A nanobody against the toxin RelE from a Diapherotrites archaeon

The target is the addiction module toxin RelE from Candidatus Diapherotrites archaeon CG08_land_8_20_14_0_20_30_16, possibly one domain of it: MSTYNVILADRAREELKKTPSNLQLLFLKHIKKLEDHVPGKHLGHSKYFIEKVTDSTRIACELENDTIKVIHCFKTHKEYEDWYRSL
The starting binder is a nanobody, numbered sequentially along the chain: QVQLVETGGGLVQAGGSLRLSCAASGNIGILNIMGWYRQAPGKQRELVAAIKTSGSTKYADSVQGRFTISRDNAKNAVYLQMNSLTPEDTAVYFCNAGLASGFDPRNGFSYWGQGTQVTVSS

Predicted starting complex, target first:
Amino acid sequence: MSTYNVILADRAREELKKTPSNLQLLFLKHIKKLEDHVPGKHLGHSKYFIEKVTDSTRIACELENDTIKVIHCFKTHKEYEDWYRSL
Amino acid sequence: QVQLVETGGGLVQAGGSLRLSCAASGNIGILNIMGWYRQAPGKQRELVAAIKTSGSTKYADSVQGRFTISRDNAKNAVYLQMNSLTPEDTAVYFCNAGLASGFDPRNGFSYWGQGTQVTVSS
Repeated sequence: MSTYNVILADRAREELKKTPSNLQLLFLKHIKKLEDHVPGKHLGHSKYFIEKVTDSTRIACELENDTIKVIHCFKTHKEYEDWYRSL
Repeated sequence: QVQLVETGGGLVQAGGSLRLSCAASGNIGILNIMGWYRQAPGKQRELVAAIKTSGSTKYADSVQGRFTISRDNAKNAVYLQMNSLTPEDTAVYFCNAGLASGFDPRNGFSYWGQGTQVTVSS
């Protein structure tokens, strides 16, 4: 049984706060699902995992032991790509 | 667009009681925790009591045994019964509703009310 403690980094919380209500709810639904599973996409040899929320929006998170830390709520695919390329 | 409306604050003598109410509106189905925080002048906001949708509760040590948090799921409301009040309980009390794995909204995402003043005179 996989149960995770899910926390939001300050940056991710601020990004989510600024998100329009409909999209905010979608992000929250996906964040809640993280209590029960690690996101499907692991970025190579890093500790980063990616949760797709819509075609163009993504959650980036870190996994350490039983804790998933949400570090970004990307509202556009470009924001995600810029972050991804900066790693 | 979640909105939280607090009521029930006021002035009360030491030893007295107050009951705070908070009603949540908007699309709140994803949220799993509601609670009360308080902030006295010059101090940081602190947890008073929280209740998960599961019914699980957490209380600050300073209020354990004196305060009771309860929830009315049909009304999307949370209540704080405050008994045996002392001047140290004087603060602005904020309602909170959020999504968090534990009882700490600083680790999750939450919405806050505007706050209601509670003043306990000696």
Nobody has measured binding here; the structures and the effects of every change are computed by a structure prediction model.

Trial 1 made three changes to the starting design, the first parent: I30S+N32M in CDR1 and A100S in CDR3. The binder's I30 had packed against the target's L28, K29 and K32, while N32 and A100 sat at the margin, N32 near K32 and E35, A100 near E35. The triple variant's predicted affinity for the target decreased greatly, and the parent stayed. In the model S30 and M32 had no lasting contact with the target, and S100 stayed marginal. Serine is probably too small and polar to replace isoleucine's greasy contact.

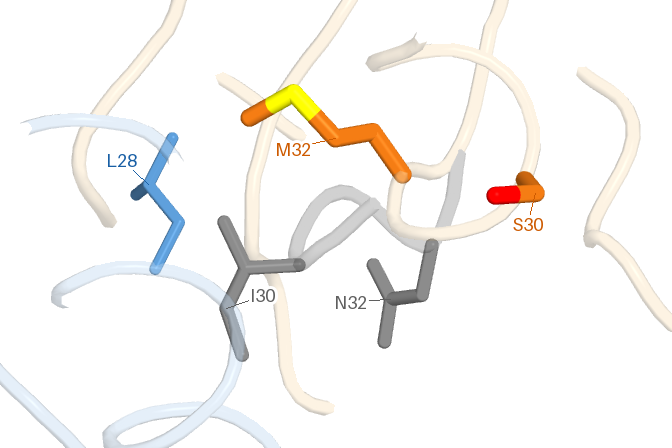
I30S and N32M in close-up, with the old side chains gray, the new ones orange and the target's L28 blue. In every panel, a dashed line is a polar contact in that particular model; a bond that most other predictions lack is treated as absent in the text.

Trial 2 changed three CDR3 residues of the same parent, L99E+N107V+G108I. L99 had packed on the target's L28 and K32, N107 had packed on I7 and paired backbone to backbone with L8, and G108 had made a hydrogen bond to R13 through its own backbone. The variant was predicted to behave as a badly compromised binder, so the parent was kept. The model settled on no reliable placement, so new contacts cannot be read. One likely cost is glutamate's charge beside the greasy L28.

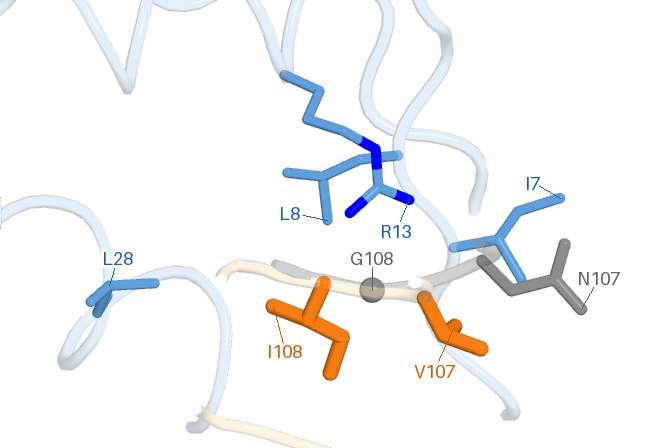
N107V and G108I in close-up, with the target's I7, L8, R13 and L28.

Trial 3 joined I30R in CDR1 to L99R+F109Y in CDR3. The parent's I30 and L99 both lay against the target's L28 and K32, with I30 also on K29, and F109 packed among R13, L16, K17, Q24 and L28. This variant is worth a look, because the changes were predicted to impair binding to the target severely; the parent was unchanged. No trustworthy pose emerged. Two new arginines near K29 and K32 would probably have met like charge, which leaves the effect of F109Y unresolved.

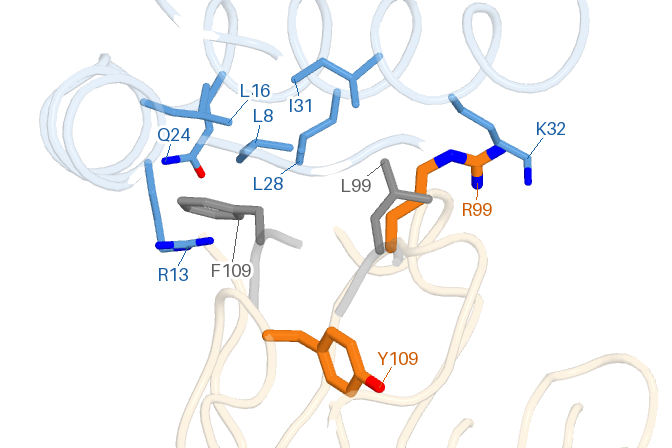
F109Y and L99R, laid onto the parent's pose, near the target's L8, R13, L16, Q24, L28, I31 and K32.

Trial 4 tested I30Y+F109E. In the parent, I30 covered the target's L28, K29 and K32, and F109 filled the patch formed by R13, L16, K17, Q24 and L28. The entry for this variant reads: predicted to be a strongly impaired binder, not carried forward. Its pose was too uncertain to give contacts. Glutamate could have attracted R13 or K17, but it would also have set a charge against L16 and L28, a plausible reason for the loss.

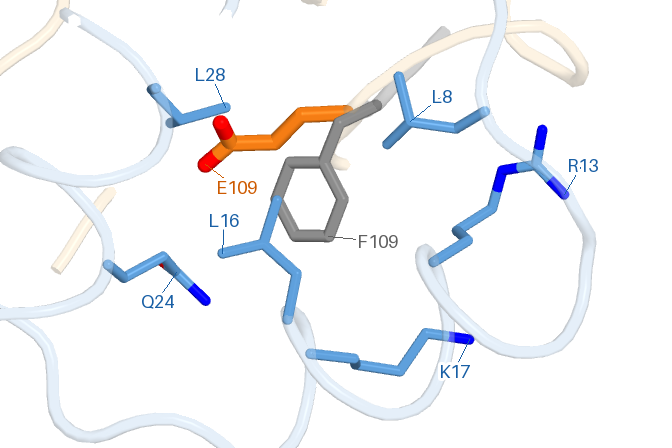
F109E, laid onto the parent's pose, beside the target's L8, R13, L16, K17, Q24 and L28.

Trial 5 made the changes I30V+N107E. I30 had its packing on the target's L28, K29 and K32, and N107 had its packing on I7 and its backbone pairing with L8. The pair yielded a binder that, compared to the parent, was predicted to grip the target more firmly, by a plain margin, and it became the new parent. V30 kept all three contacts and added a hydrogen bond from its backbone to K32; E107 kept its contacts, and the unchanged L99 now also reached I31. Valine probably served because it is still greasy. The contacts show no clear gain from E107, and the two changes were not separated.

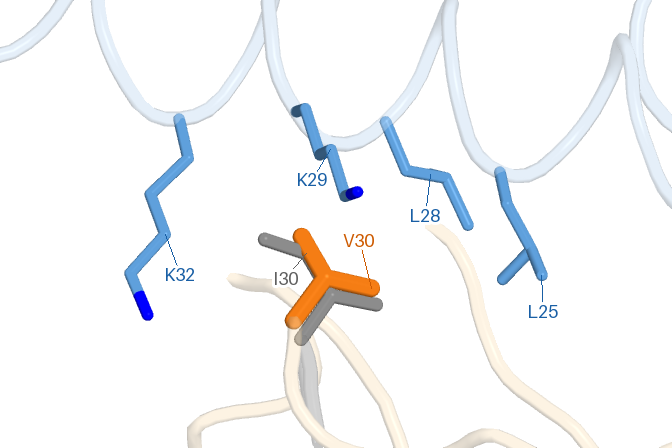
I30V in close-up, with the target's L25, L28, K29 and K32.

Trial 6 changed G29S in CDR1 and L99F in CDR3 of this new parent. G29 had been only marginally near the target's K32, while L99 packed on L28, I31 and K32. The predicted effect on the binder's hold on the target was neither tighter nor looser, and the parent stayed. F99 now packed on V6, I31, K32 and E35, but S29 had no steady contact and V30 lost its backbone hydrogen bond to K32. Phenylalanine's wider reach may have been offset by losses elsewhere.

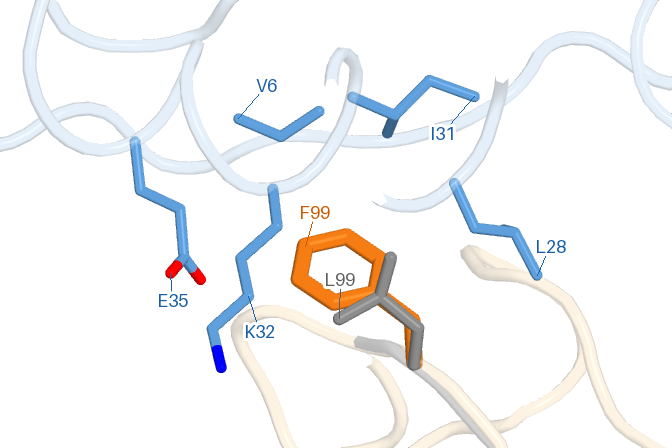
L99F in close-up, with the target's V6, L28, I31, K32 and E35.

Trial 7 combined V30P+L31G in CDR1 with F109R in CDR3. V30 had packed on the target's L28, K29 and K32 and bonded to K32 through its backbone, L31 had sat at the edge near L28, and F109 had packed on R13, L16, K17, Q24 and L28. The variant's predicted affinity for the target decreased greatly, and the parent was retained. The model gave no dependable pose. Arginine at 109 would probably be repelled by R13 and K17, though the CDR1 changes may also have contributed.

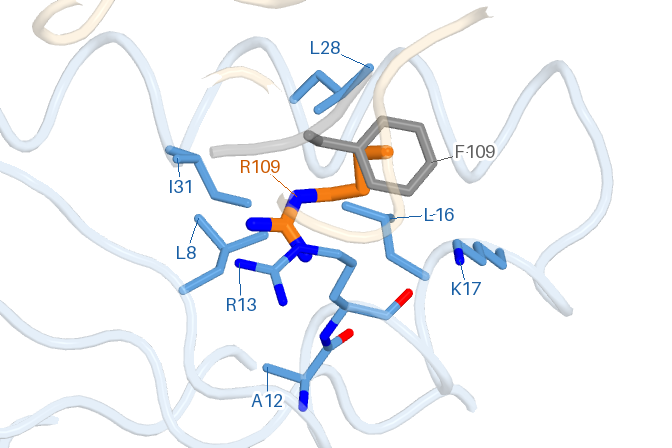
F109R, laid onto the parent's pose, near the target's L8, A12, R13, L16, K17, L28 and I31.

Trial 8 made the CDR3 changes G98M+L99F+S110A. L99 had packed on the target's L28, I31 and K32; G98 and S110 had no steady contact with it. The variant was predicted to behave as an improved binder, by a plain margin, and replaced the parent. F99 packed on V6, I31, K32 and E35, whereas M98 and A110 still touched nothing on the target. N27 lost its packing on L25, and V30 its backbone bond to K32. Since L99F had brought no net gain alongside G29S, it cannot be given sole credit, and the contacts do not explain what M98 or A110 added.

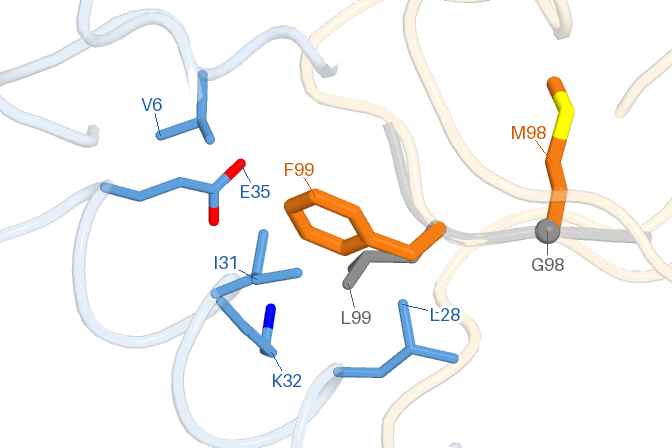
L99F and G98M in close-up, with the target's V6, L28, I31, K32 and E35.

Trial 9 changed neighboring CDR3 residues, G108W+F109I. In the parent, G108 bonded to the target's R13 through its backbone, and F109 packed on L8, R13, L16, K17, Q24 and L28. The double change is worth a look, because it was predicted to impair binding to the target severely, and the parent held. No contacts could be read with confidence. Isoleucine is greasy but lacks phenylalanine's aromatic ring, and tryptophan is far bulkier than glycine; either difference could have mattered.

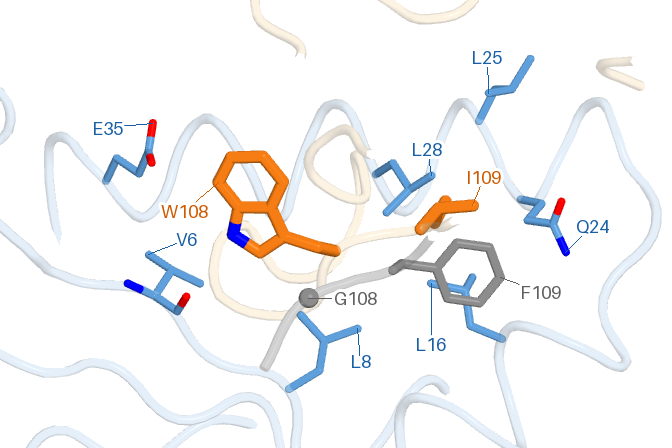
F109I and G108W, laid onto the parent's pose, near the target's V6, L8, L16, Q24, L25, L28 and E35.

Trial 10 paired S101T with G108I. S101 had packed on the target's N5 and used its side chain to hydrogen-bond to the backbone of V6 and to E35, while G108 had its backbone bond to R13. The verdict on this variant was a strongly impaired binder, again a prediction, and the parent stayed. The interface could not be modelled reliably. Threonine keeps serine's hydroxyl, so added bulk, at 101, 108 or both, is the likelier problem.

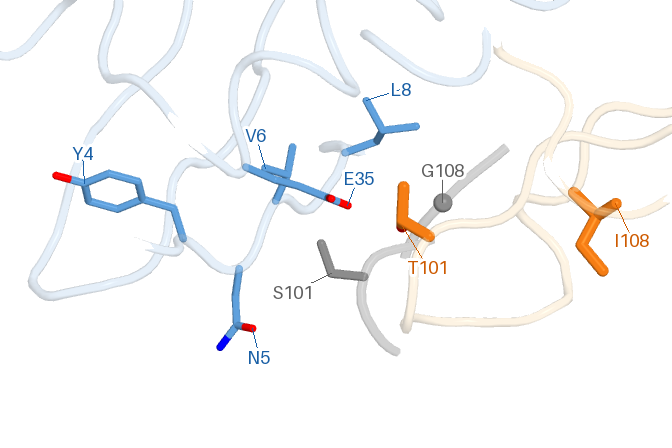
S101T and G108I in close-up, with the target's Y4, N5, V6, L8 and E35.

Trial 11 made the changes A100P+G108S. A100 had only grazed the target's E35, and G108 had held R13 through its backbone. The variant yielded a binder that, compared to the parent, was predicted to grip the target much less firmly, and it was dropped. The model offered no firm placement. Serine is a small addition to glycine, but proline is rigid, so a disturbed loop is a reasonable guess, with the blame undivided.

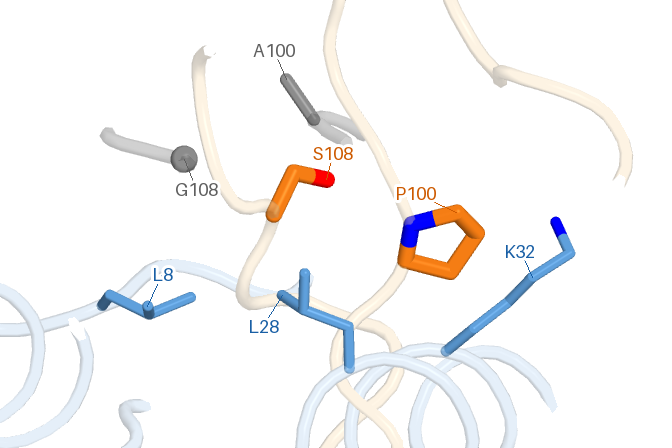
G108S and A100P, laid onto the parent's pose, near the target's L8, L28 and K32.

Trial 12 changed N27S in CDR1 and G108Y in CDR3. N27 had lain at the fringe near the target's L25, and G108 had made its backbone bond to R13. The predicted effect was a much looser hold on the target, and the parent remained. The resulting pose was not credible enough to interpret. With so little contact at N27, the bulk of tyrosine at 108 is the more likely cause, though this was not isolated.

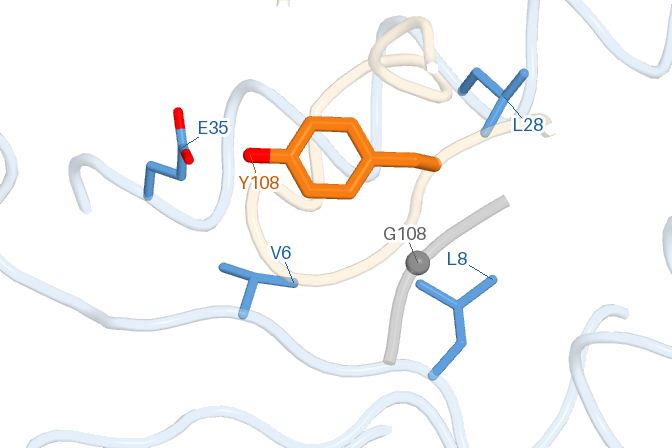
G108Y, laid onto the parent's pose, near the target's V6, L8, L28 and E35.

Trial 13 combined S101W+G108S+Y111M, all in CDR3. S101 had packed on the target's N5 and bonded to V6's backbone and to E35, G108 had bonded to R13 through its backbone, and Y111 had hydrogen-bonded to Q24 and packed on Q24 and L28. The variant's predicted affinity for the target decreased greatly; the parent was kept. No new contacts could be assigned. Tryptophan and methionine lack the hydroxyls of serine and tyrosine, so lost hydrogen bonds are a probable part of the cost.

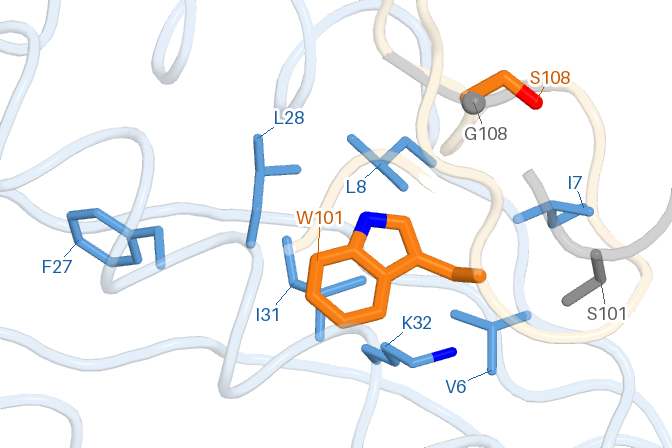
S101W and G108S, laid onto the parent's pose, near the target's V6, I7, L8, F27, L28, I31 and K32.

Trial 14 made the changes V30K+R106D. V30 had packed on the target's L28 and K32, and R106 had bonded to R13 through its backbone. The variant was predicted to behave as a badly compromised binder, and the parent stood. Its placement was left unresolved. Lysine at 30 would probably be repelled by K32; the contacts do not show what R106D contributed.

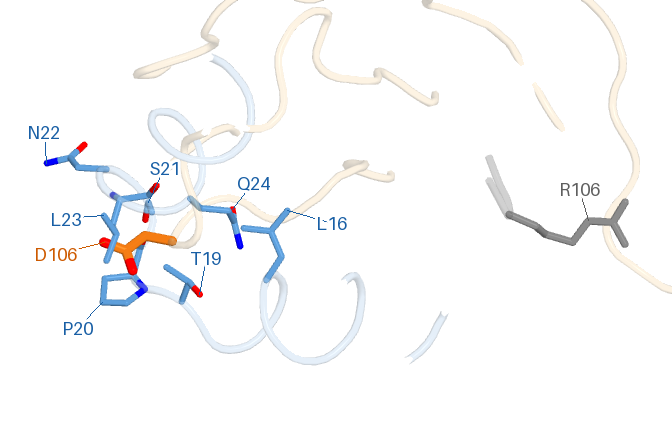
R106D, laid onto the parent's pose, near the target's L16, T19, P20, S21, N22, L23 and Q24.

Trial 15 changed V30A+F99L+E107G. V30 had packed on the target's L28 and K32, F99 on V6, I31, K32 and E35, and E107 on I7, with backbone pairing to L8. This variant is worth a look, because it was predicted to impair binding to the target severely, leaving the parent in place. The binder shifted: A30 and G107 lost steady contact, L99 only skimmed L63 and N65, and the unchanged S101 lost its contacts with N5, V6 and E35. All three new side chains are smaller, which may have weakened the packing jointly.

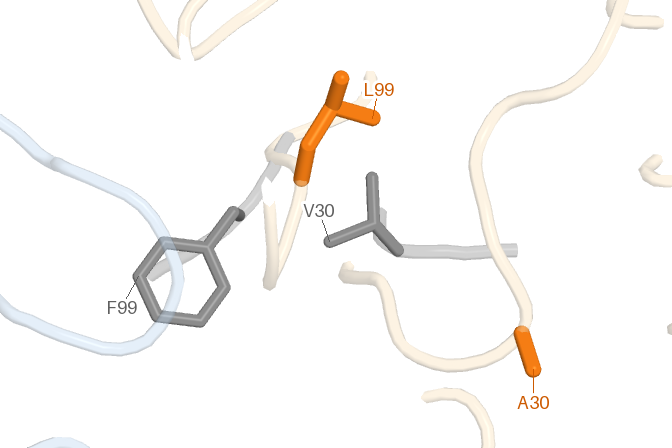
F99L and V30A, with the old binder laid onto the new pose, where no target residue is close enough to be drawn.

Trial 16 made the CDR3 changes S101A+G108F+F109L. S101 had its contacts with the target's N5, V6 and E35, G108 its backbone bond to R13, and F109 its packing on L8, R13, L16, K17, Q24 and L28. The entry was a strongly impaired binder by prediction, and the parent was not replaced. The model reached no convincing pose. Alanine cannot make serine's side-chain hydrogen bonds, and leucine lacks an aromatic ring; both losses may have counted.

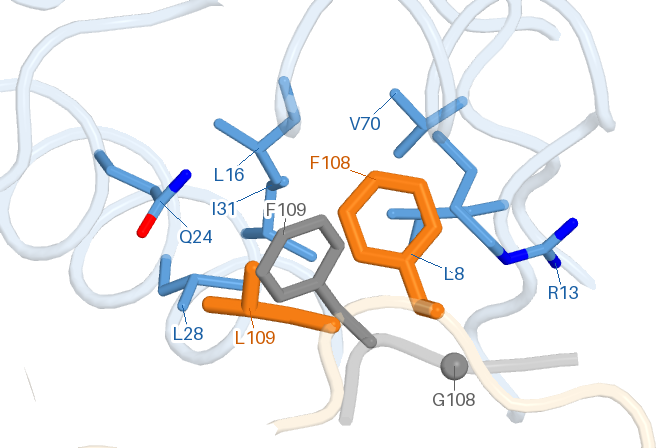
F109L and G108F, laid onto the parent's pose, near the target's L8, R13, L16, Q24, L28, I31 and V70.

Trial 17 joined S101D to G108R. S101 had packed on the target's N5 and hydrogen-bonded to V6's backbone and to E35, and G108 had bonded to R13 through its backbone. The pair yielded a binder that, compared to the parent, was predicted to grip the target much less firmly, and the parent was kept. No contact could be read reliably. Aspartate would probably be repelled by E35, and arginine by R13.

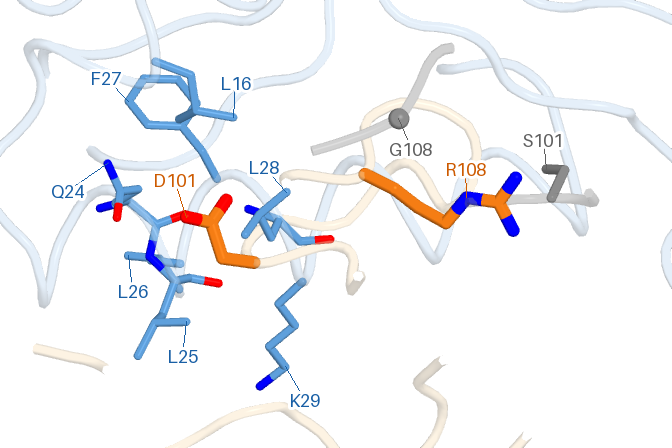
S101D and G108R, laid onto the parent's pose, near the target's L16, Q24, L25, L26, F27, L28 and K29.

The best design overall was therefore the one from trial 8, predicted to bind far better than the start. It carries I30V, G98M, L99F, N107E and S110A: QVQLVETGGGLVQAGGSLRLSCAASGNIGVLNIMGWYRQAPGKQRELVAAIKTSGSTKYADSVQGRFTISRDNAKNAVYLQMNSLTPEDTAVYFCNAMFASGFDPREGFAYWGQGTQVTVSS

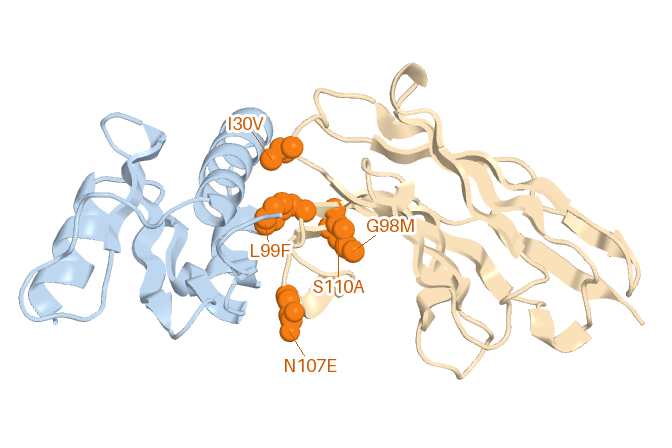
The whole final complex, with the target pale blue, the binder pale orange and the side chains that differ from the start shown as orange spheres.

The predictions favor a binder that lays a greasy CDR3 surface on the target's helices and anchors its edges with hydrogen bonds. Position 109 carries the broadest contact, over L8, R13, L16, K17, Q24 and L28, and phenylalanine is the residue to keep: tyrosine, glutamate, arginine, isoleucine and leucine all appeared in much weaker variants, though never alone. Position 99 wants a large greasy side chain, leucine or phenylalanine, and the predictions give no support for charge there. Position 30 suits isoleucine or valine against L28 and K32; small, polar, positively charged, proline and tyrosine replacements all came in losing combinations.

Serine at 101 is best kept for its bonds to V6's backbone and E35, and glycine at 108 for its backbone bond to R13. Every change at 101 came with one at 108, so their costs cannot be separated, but no replacement at 108 survived in any combination. Position 107 accepted asparagine or glutamate beside I7 and L8, while valine and glycine there appeared only in losing sets. R106 and Y111 are safer left alone, though each was tested only once, in company. Above all, the predictions advise against placing positive charge near R13, K17, K29 and K32, or negative charge near E35.